The starting design is a nanobody of 117 residues, modelled against a DUF1018 domain-containing protein from Epsilonproteobacteria.

Target sequence: MKKNNQALDKYSILIKQILALYYSGCYINNKELQKLAKNIGIETDLTDRETMFKKILTVAIKEQKEVKFFKEISKLLKQRFDEYAKLANDYPNSNQIIKEWMHKLKSTDLLIKQRVAQSLKGRYE

Starting nanobody: QVQLVESGGGLVQAGDSLRLSCAASGRTESLLDMGWFRQAPGKERERVASIYLDLDFIDYADSVKGRFTISRDNAKRTLYLQMNTLKPEDTAVYYCAALDYKDNVYWGQGTQVTVSS

Residues are numbered sequentially along each chain, without an antibody numbering scheme. All structures and binding effects here are computed estimates that experiments would have to confirm.

The nanobody sits on a helical surface rich in positive charge. Its Asp33, Phe37, Arg47, Ala97, Leu99, Val105 and Trp107 surround the target's Tyr124. In CDR2, Tyr52, Leu55 and Phe57 lie along the target helix from Lys113 to Leu120. The binder's Asp54, Asp59 and Asp103 form salt bridges with the target's Lys71, Lys121 and Arg123, respectively. Each step applies one or more swaps to the parent, the best design so far.

The first step, F57W + V105W, comes out far behind in the prediction. In the parent, Phe57 rests on the target's Lys113, Gln114 and Ala117, and Val105 in CDR3 touches Tyr124. The variant has no reliable docked structure. Two tryptophans may be too bulky, but their effects cannot be separated.

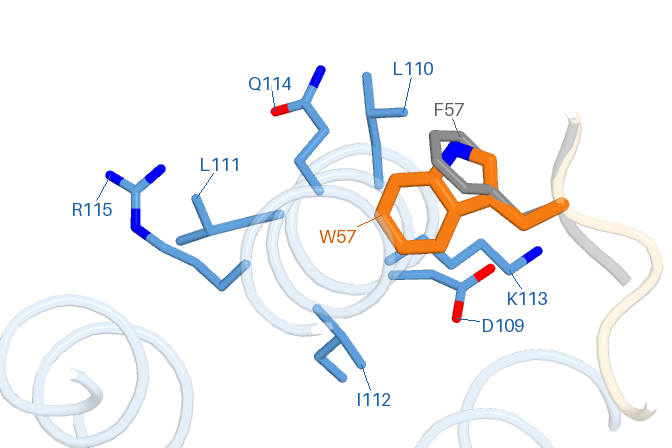
F57W laid onto the parent's pose near the target's Leu110, Lys113 and Gln114, with the old side chain gray, the new one orange and target residues blue. Only one of the repeated predictions is pictured each time, with dashes for its possible hydrogen bonds; some don't hold up in repeat predictions, and the text doesn't count them.

A97I is predicted to be severely damaging. Ala97 in CDR3 sets its methyl group against the target's Tyr124, and with isoleucine the model cannot place the nanobody confidently. The likely inference is that this spot has little room for a larger, branched side chain.

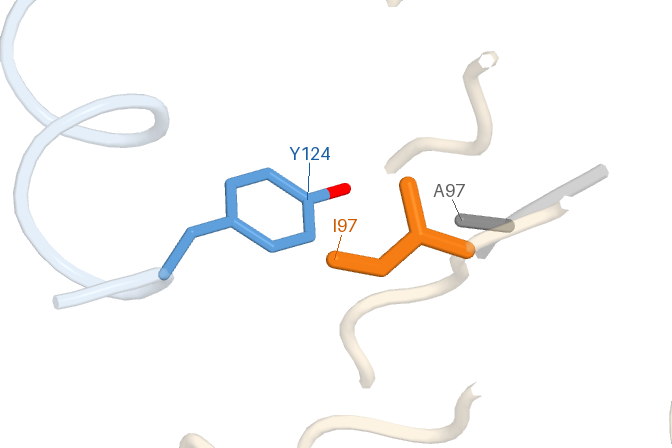
A97I beside the target's Tyr124.

L55A + F57Y + A97Y ranks far lower, again without a dependable pose. Alanine removes most of Leu55, which contacts the target's Lys71, Lys113 and Val116, while position 57 gains a hydroxyl. A tyrosine at 97 could crowd Tyr124 as isoleucine may have, although no single swap can be blamed.

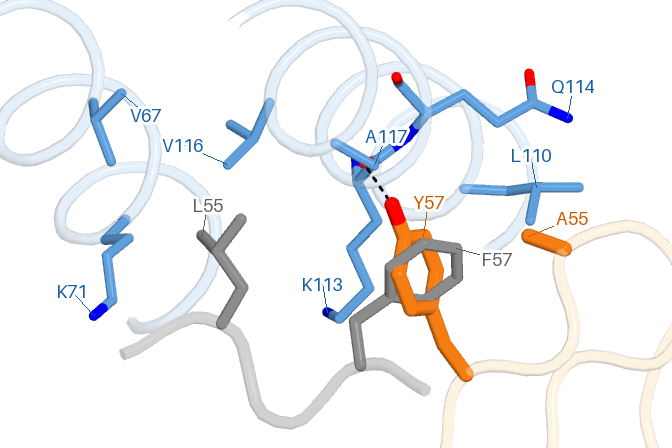
F57Y and L55A with the target's Lys71, Lys113, Val116 and Ala117.

With D33F + D54E + D56F, the nanobody is much less likely to bind, by the model. Phenylalanine cannot make the hydrogen bond from Asp33 in CDR1 to the target's Tyr124. Glutamate lengthens the acid paired with Lys71, and another ring replaces Asp56, which only grazes Lys113. No convincing complex emerges to show which matters.

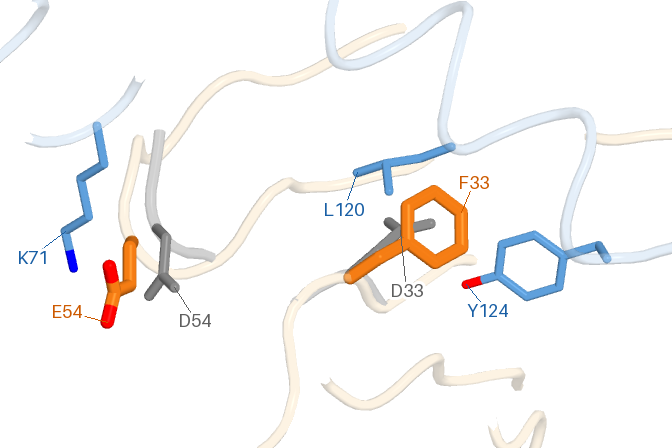
D54E and D33F laid onto the parent's pose, with the target's Lys71, Leu120 and Tyr124.

Y101E comes out ahead in the prediction. Tyr101 in CDR3 leans on the target's Lys68, whereas glutamate forms a salt bridge with it. Pairing with the lysine's charge apparently serves better than laying a ring against it. This variant becomes the parent.

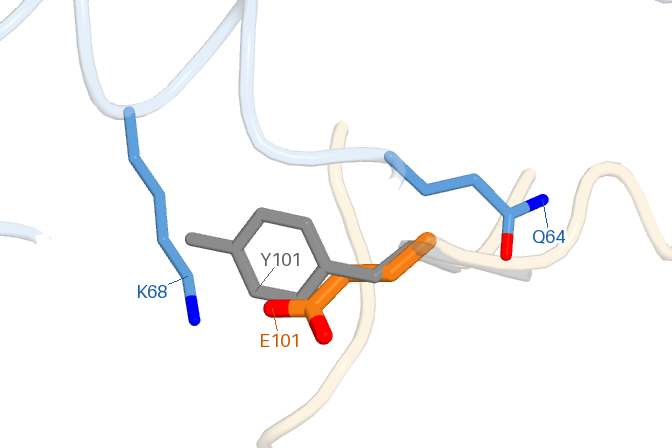
Y101E near the target's Gln64 and Lys68.

After L53E + A98S, the modelled interaction gets weaker. Leu53 in CDR2 hydrogen-bonds to the target's Lys71 through its backbone, and Glu53 makes a salt bridge instead. Position 98 brushes Tyr124 either way. However, the binder's Leu32 loses contact with Val67 and its Leu55 with Lys113, so the new charge pair may not repay the lost packing.

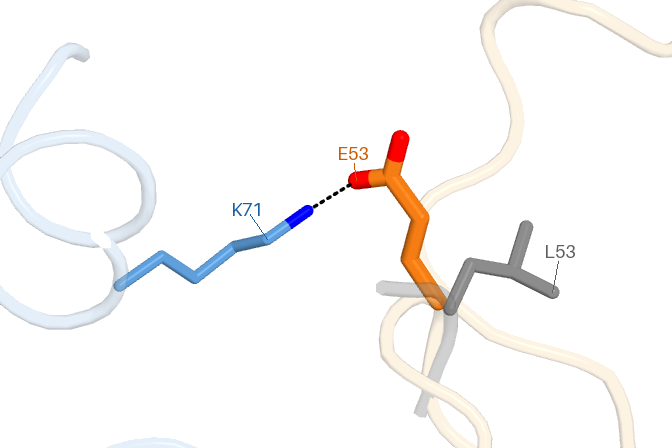
L53E beside the target's Lys71.

D33R ranks far lower. Asp33 both hydrogen-bonds to the target's Tyr124 and lies against it, and the arginine variant yields no trustworthy pose. A long, positive side chain probably fits poorly here, on a helix that already carries Lys121 and Arg123.

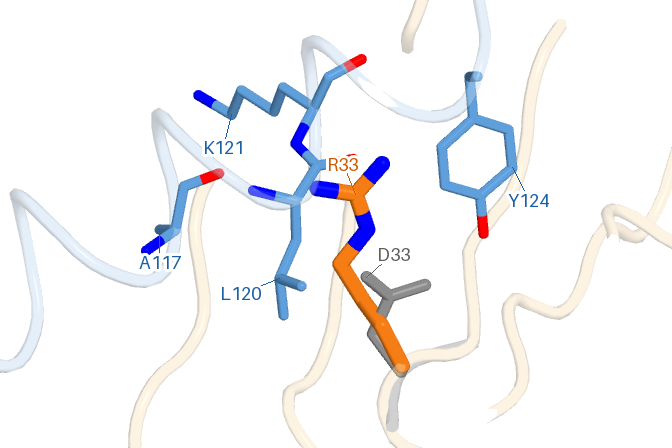
D33R laid onto the parent's pose, with the target's Leu120, Lys121 and Tyr124.

D54G + A98K + D103G falls far behind in the prediction. The glycines remove the acids paired with the target's Lys71 and Arg123, while a lysine replaces a small residue at the edge of Tyr124. Placement becomes uncertain. Charge, bulk and loop flexibility all change together, so the cause remains open.

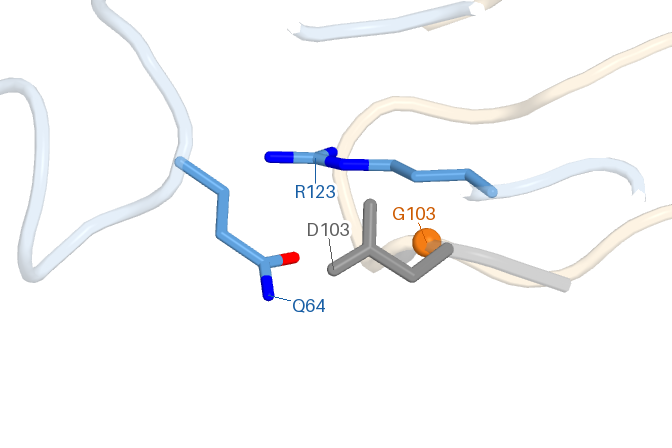
D103G near the target's Gln64 and Arg123.

L32V + F57V + A97V is predicted to be highly damaging and leaves no well-defined complex. Valine shortens Leu32, which in this parent reaches the target's Val67 and Leu120, and removes the ring lying on Lys113, Gln114 and Ala117. It also enlarges position 97 beside Tyr124. Keeping these side chains hydrophobic is evidently not enough, perhaps because their shapes matter.

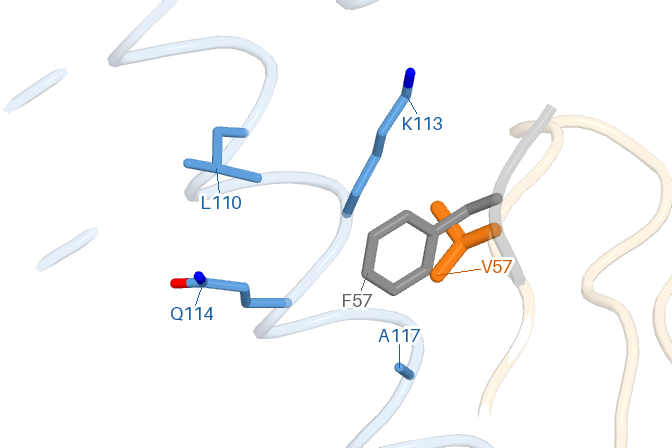
F57V with the target's Lys113, Gln114 and Ala117.

With L99V + E101Y, the modelled interaction gets much weaker. Val99 in CDR3 keeps leucine's contacts with the target's Arg123 and Tyr124 but no longer reaches Leu120. The restored Tyr101 gives up the salt bridge and only skims Gln64 and Lys68. New contacts with Tyr124 from the binder's Ala97 and Ala98 do not compensate. Undoing Y101E probably explains part of the drop, and the shorter residue at 99 may add to it.

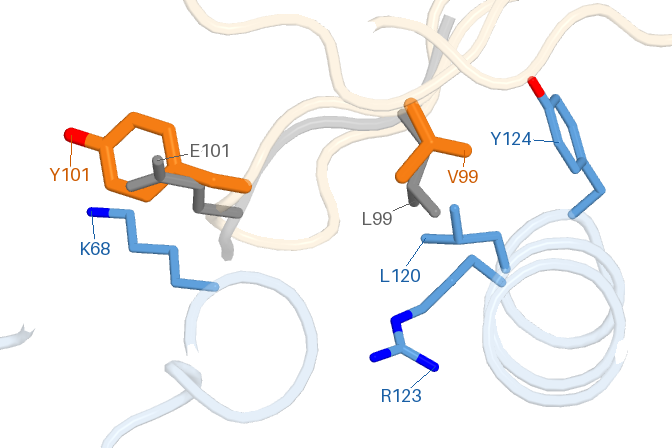
L99V and E101Y with the target's Lys68, Leu120, Arg123 and Tyr124.

D54L + F57Y + K102R is predicted to be advantageous. Leu54 gives up the salt bridge to the target's Lys71 but still lies against that residue and now also reaches Val67. Lysine's hydrocarbon stem can make a good partner for leucine. Tyr57 keeps the contacts of phenylalanine, and Arg102 in CDR3 hydrogen-bonds to Gln64, which lysine hardly touched. The gain belongs to the set, and all three swaps pass into the new parent.

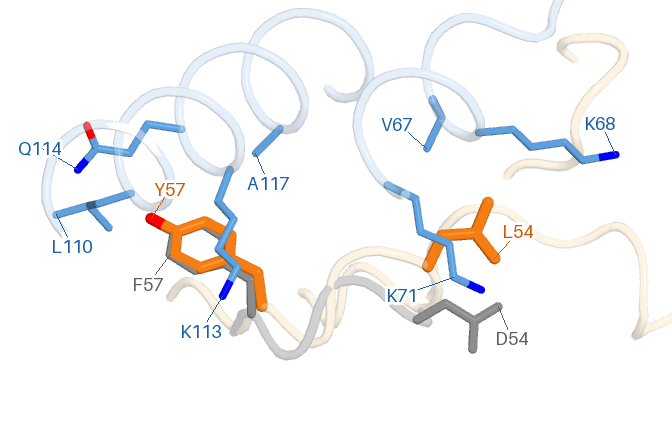
F57Y and D54L with the target's Val67, Lys71, Lys113, Gln114 and Ala117.

R102D ranks lower. The short aspartate loses arginine's hydrogen bond to the target's Gln64, although the binder's Ala97 settles against Tyr124. Reach may matter here, and the target's neighboring Glu63 could also disfavor an acid.

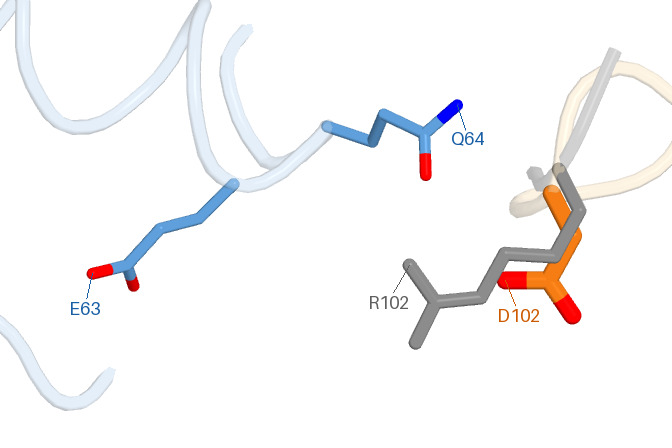
R102D near the target's Glu63 and Gln64.

Y52I is predicted to be tolerated, ranking about level with the parent. Isoleucine keeps tyrosine's contacts with the target's Ala117 and Leu120 and adds Val116. The binder's Asp33 and Ala97 gain contacts, while its Leu32 loses Leu120. This nonpolar patch seems to accept either a ring or an aliphatic side chain. The parent keeps Tyr52.

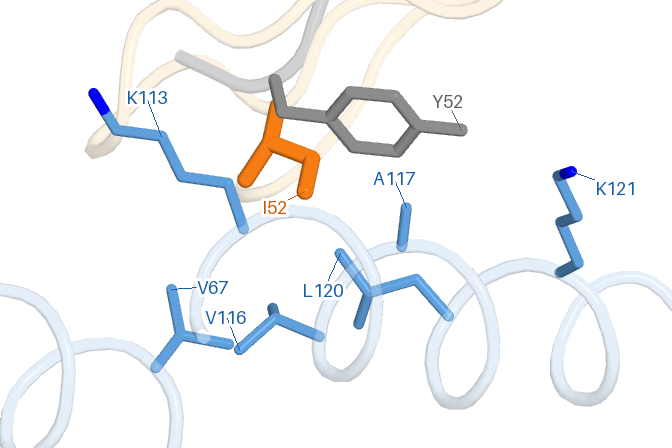
Y52I with the target's Val116, Ala117 and Leu120.

I58T + D103S makes the nanobody more likely to bind, by the model. Position 58 in CDR2 has no lasting target contact before or after, and Ser103 in CDR3 replaces the salt bridge to the target's Arg123 with a hydrogen bond. These contacts do not readily explain the gain. Both swaps are carried forward.

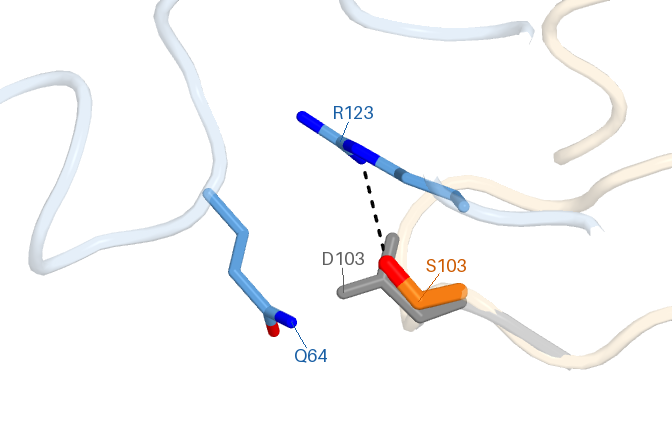
D103S near the target's Gln64 and Arg123.

L55F + L99F comes out far behind in the prediction. In the parent, Leu55 fits among the target's Lys71, Lys113 and Val116, while Leu99 meets Leu120, Arg123 and Tyr124. With two rigid rings, the model finds no secure placement, suggesting that at least one site is too tight.

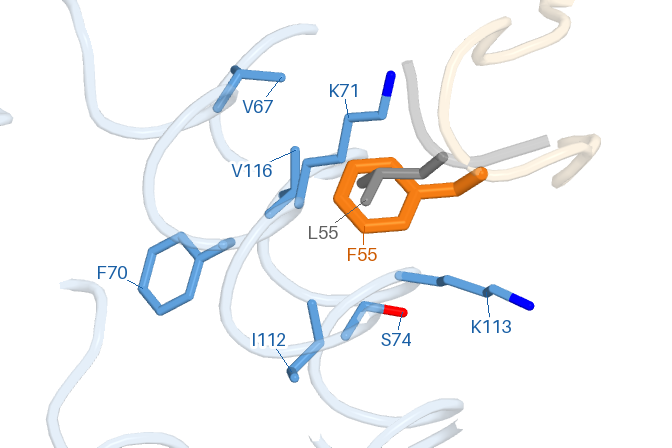
L55F among the target's Phe70, Lys71, Lys113 and Val116.

The modelled interaction gets weaker with D59G + S103D. Glycine at 59 in CDR2 abandons the salt bridge to the target's Lys121, and the binder's Arg47 no longer sits close to that like charge. Asp103 regains its salt bridge with Arg123. The two pairings seem not to be interchangeable, although either swap could be responsible for the loss.

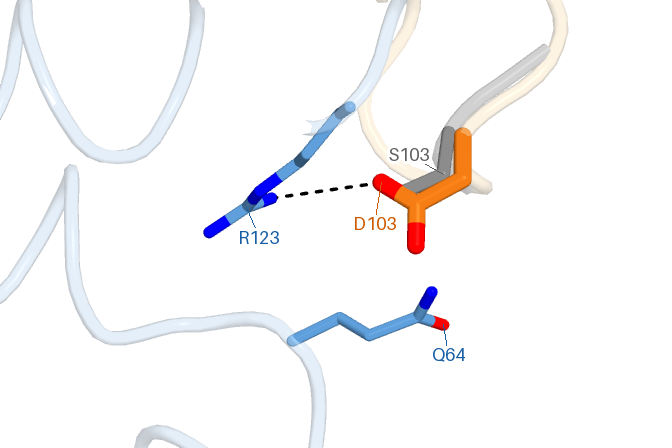
S103D near the target's Gln64 and Arg123.

L54S ranks lower. Serine makes only glancing contact with the target's Val67 and Lys71, and the binder's Leu55 also loses its hold on Lys71. This single swap supports the inference that leucine's nonpolar bulk is useful here.

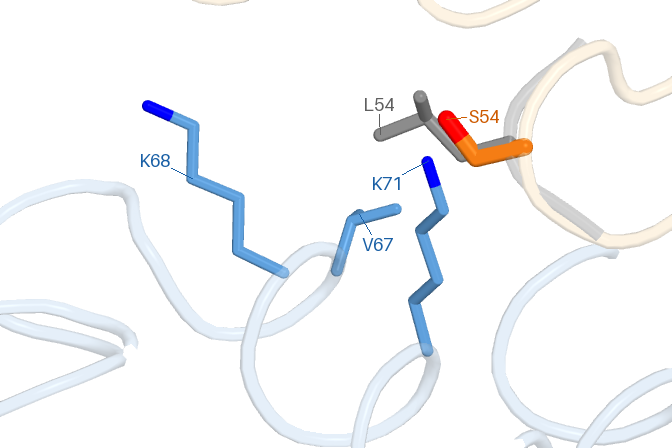
L54S with the target's Val67, Lys68 and Lys71.

The best design overall carries D54L + F57Y + I58T + Y101E + K102R + D103S. It ranks far higher than the start in the prediction, and its modelled interface is of moderate confidence.

Final nanobody: QVQLVESGGGLVQAGDSLRLSCAASGRTESLLDMGWFRQAPGKERERVASIYLLLDYTDYADSVKGRFTISRDNAKRTLYLQMNTLKPEDTAVYYCAALDERSNVYWGQGTQVTVSS

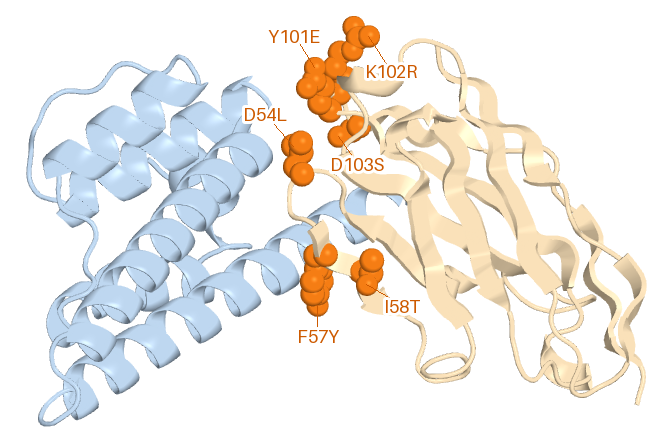
The whole final complex, with the target pale blue, the binder pale orange and side chains that differ from the start as orange spheres.

The predictions favor a binder that encloses the target's Tyr124 with Phe37, Leu99, Val105 and Trp107, with Asp33 supplying a hydrogen bond and a small residue at 97. They favor nonpolar cover for the target's Val67, Val116, Ala117, Leu120 and the stem of Lys71. Leucines at binder positions 32, 54 and 55 provide it, together with tyrosine or isoleucine at 52, while phenylalanine or tyrosine at 57 lies along the helix.

Charge is best placed selectively. The clearest predicted gain pairs the binder's Glu101 with the target's Lys68, and the best design retains Asp59 opposite Lys121, whereas a neutral serine at 103 suffices beside Arg123. Arginine is preferred to aspartate at 102, although its hydrogen bond to Gln64 does not persist in the final model. The predictions argue against extra bulk at 97, arginine at 33, serine at 54, and enlarging both 55 and 99 or both 57 and 105 at once.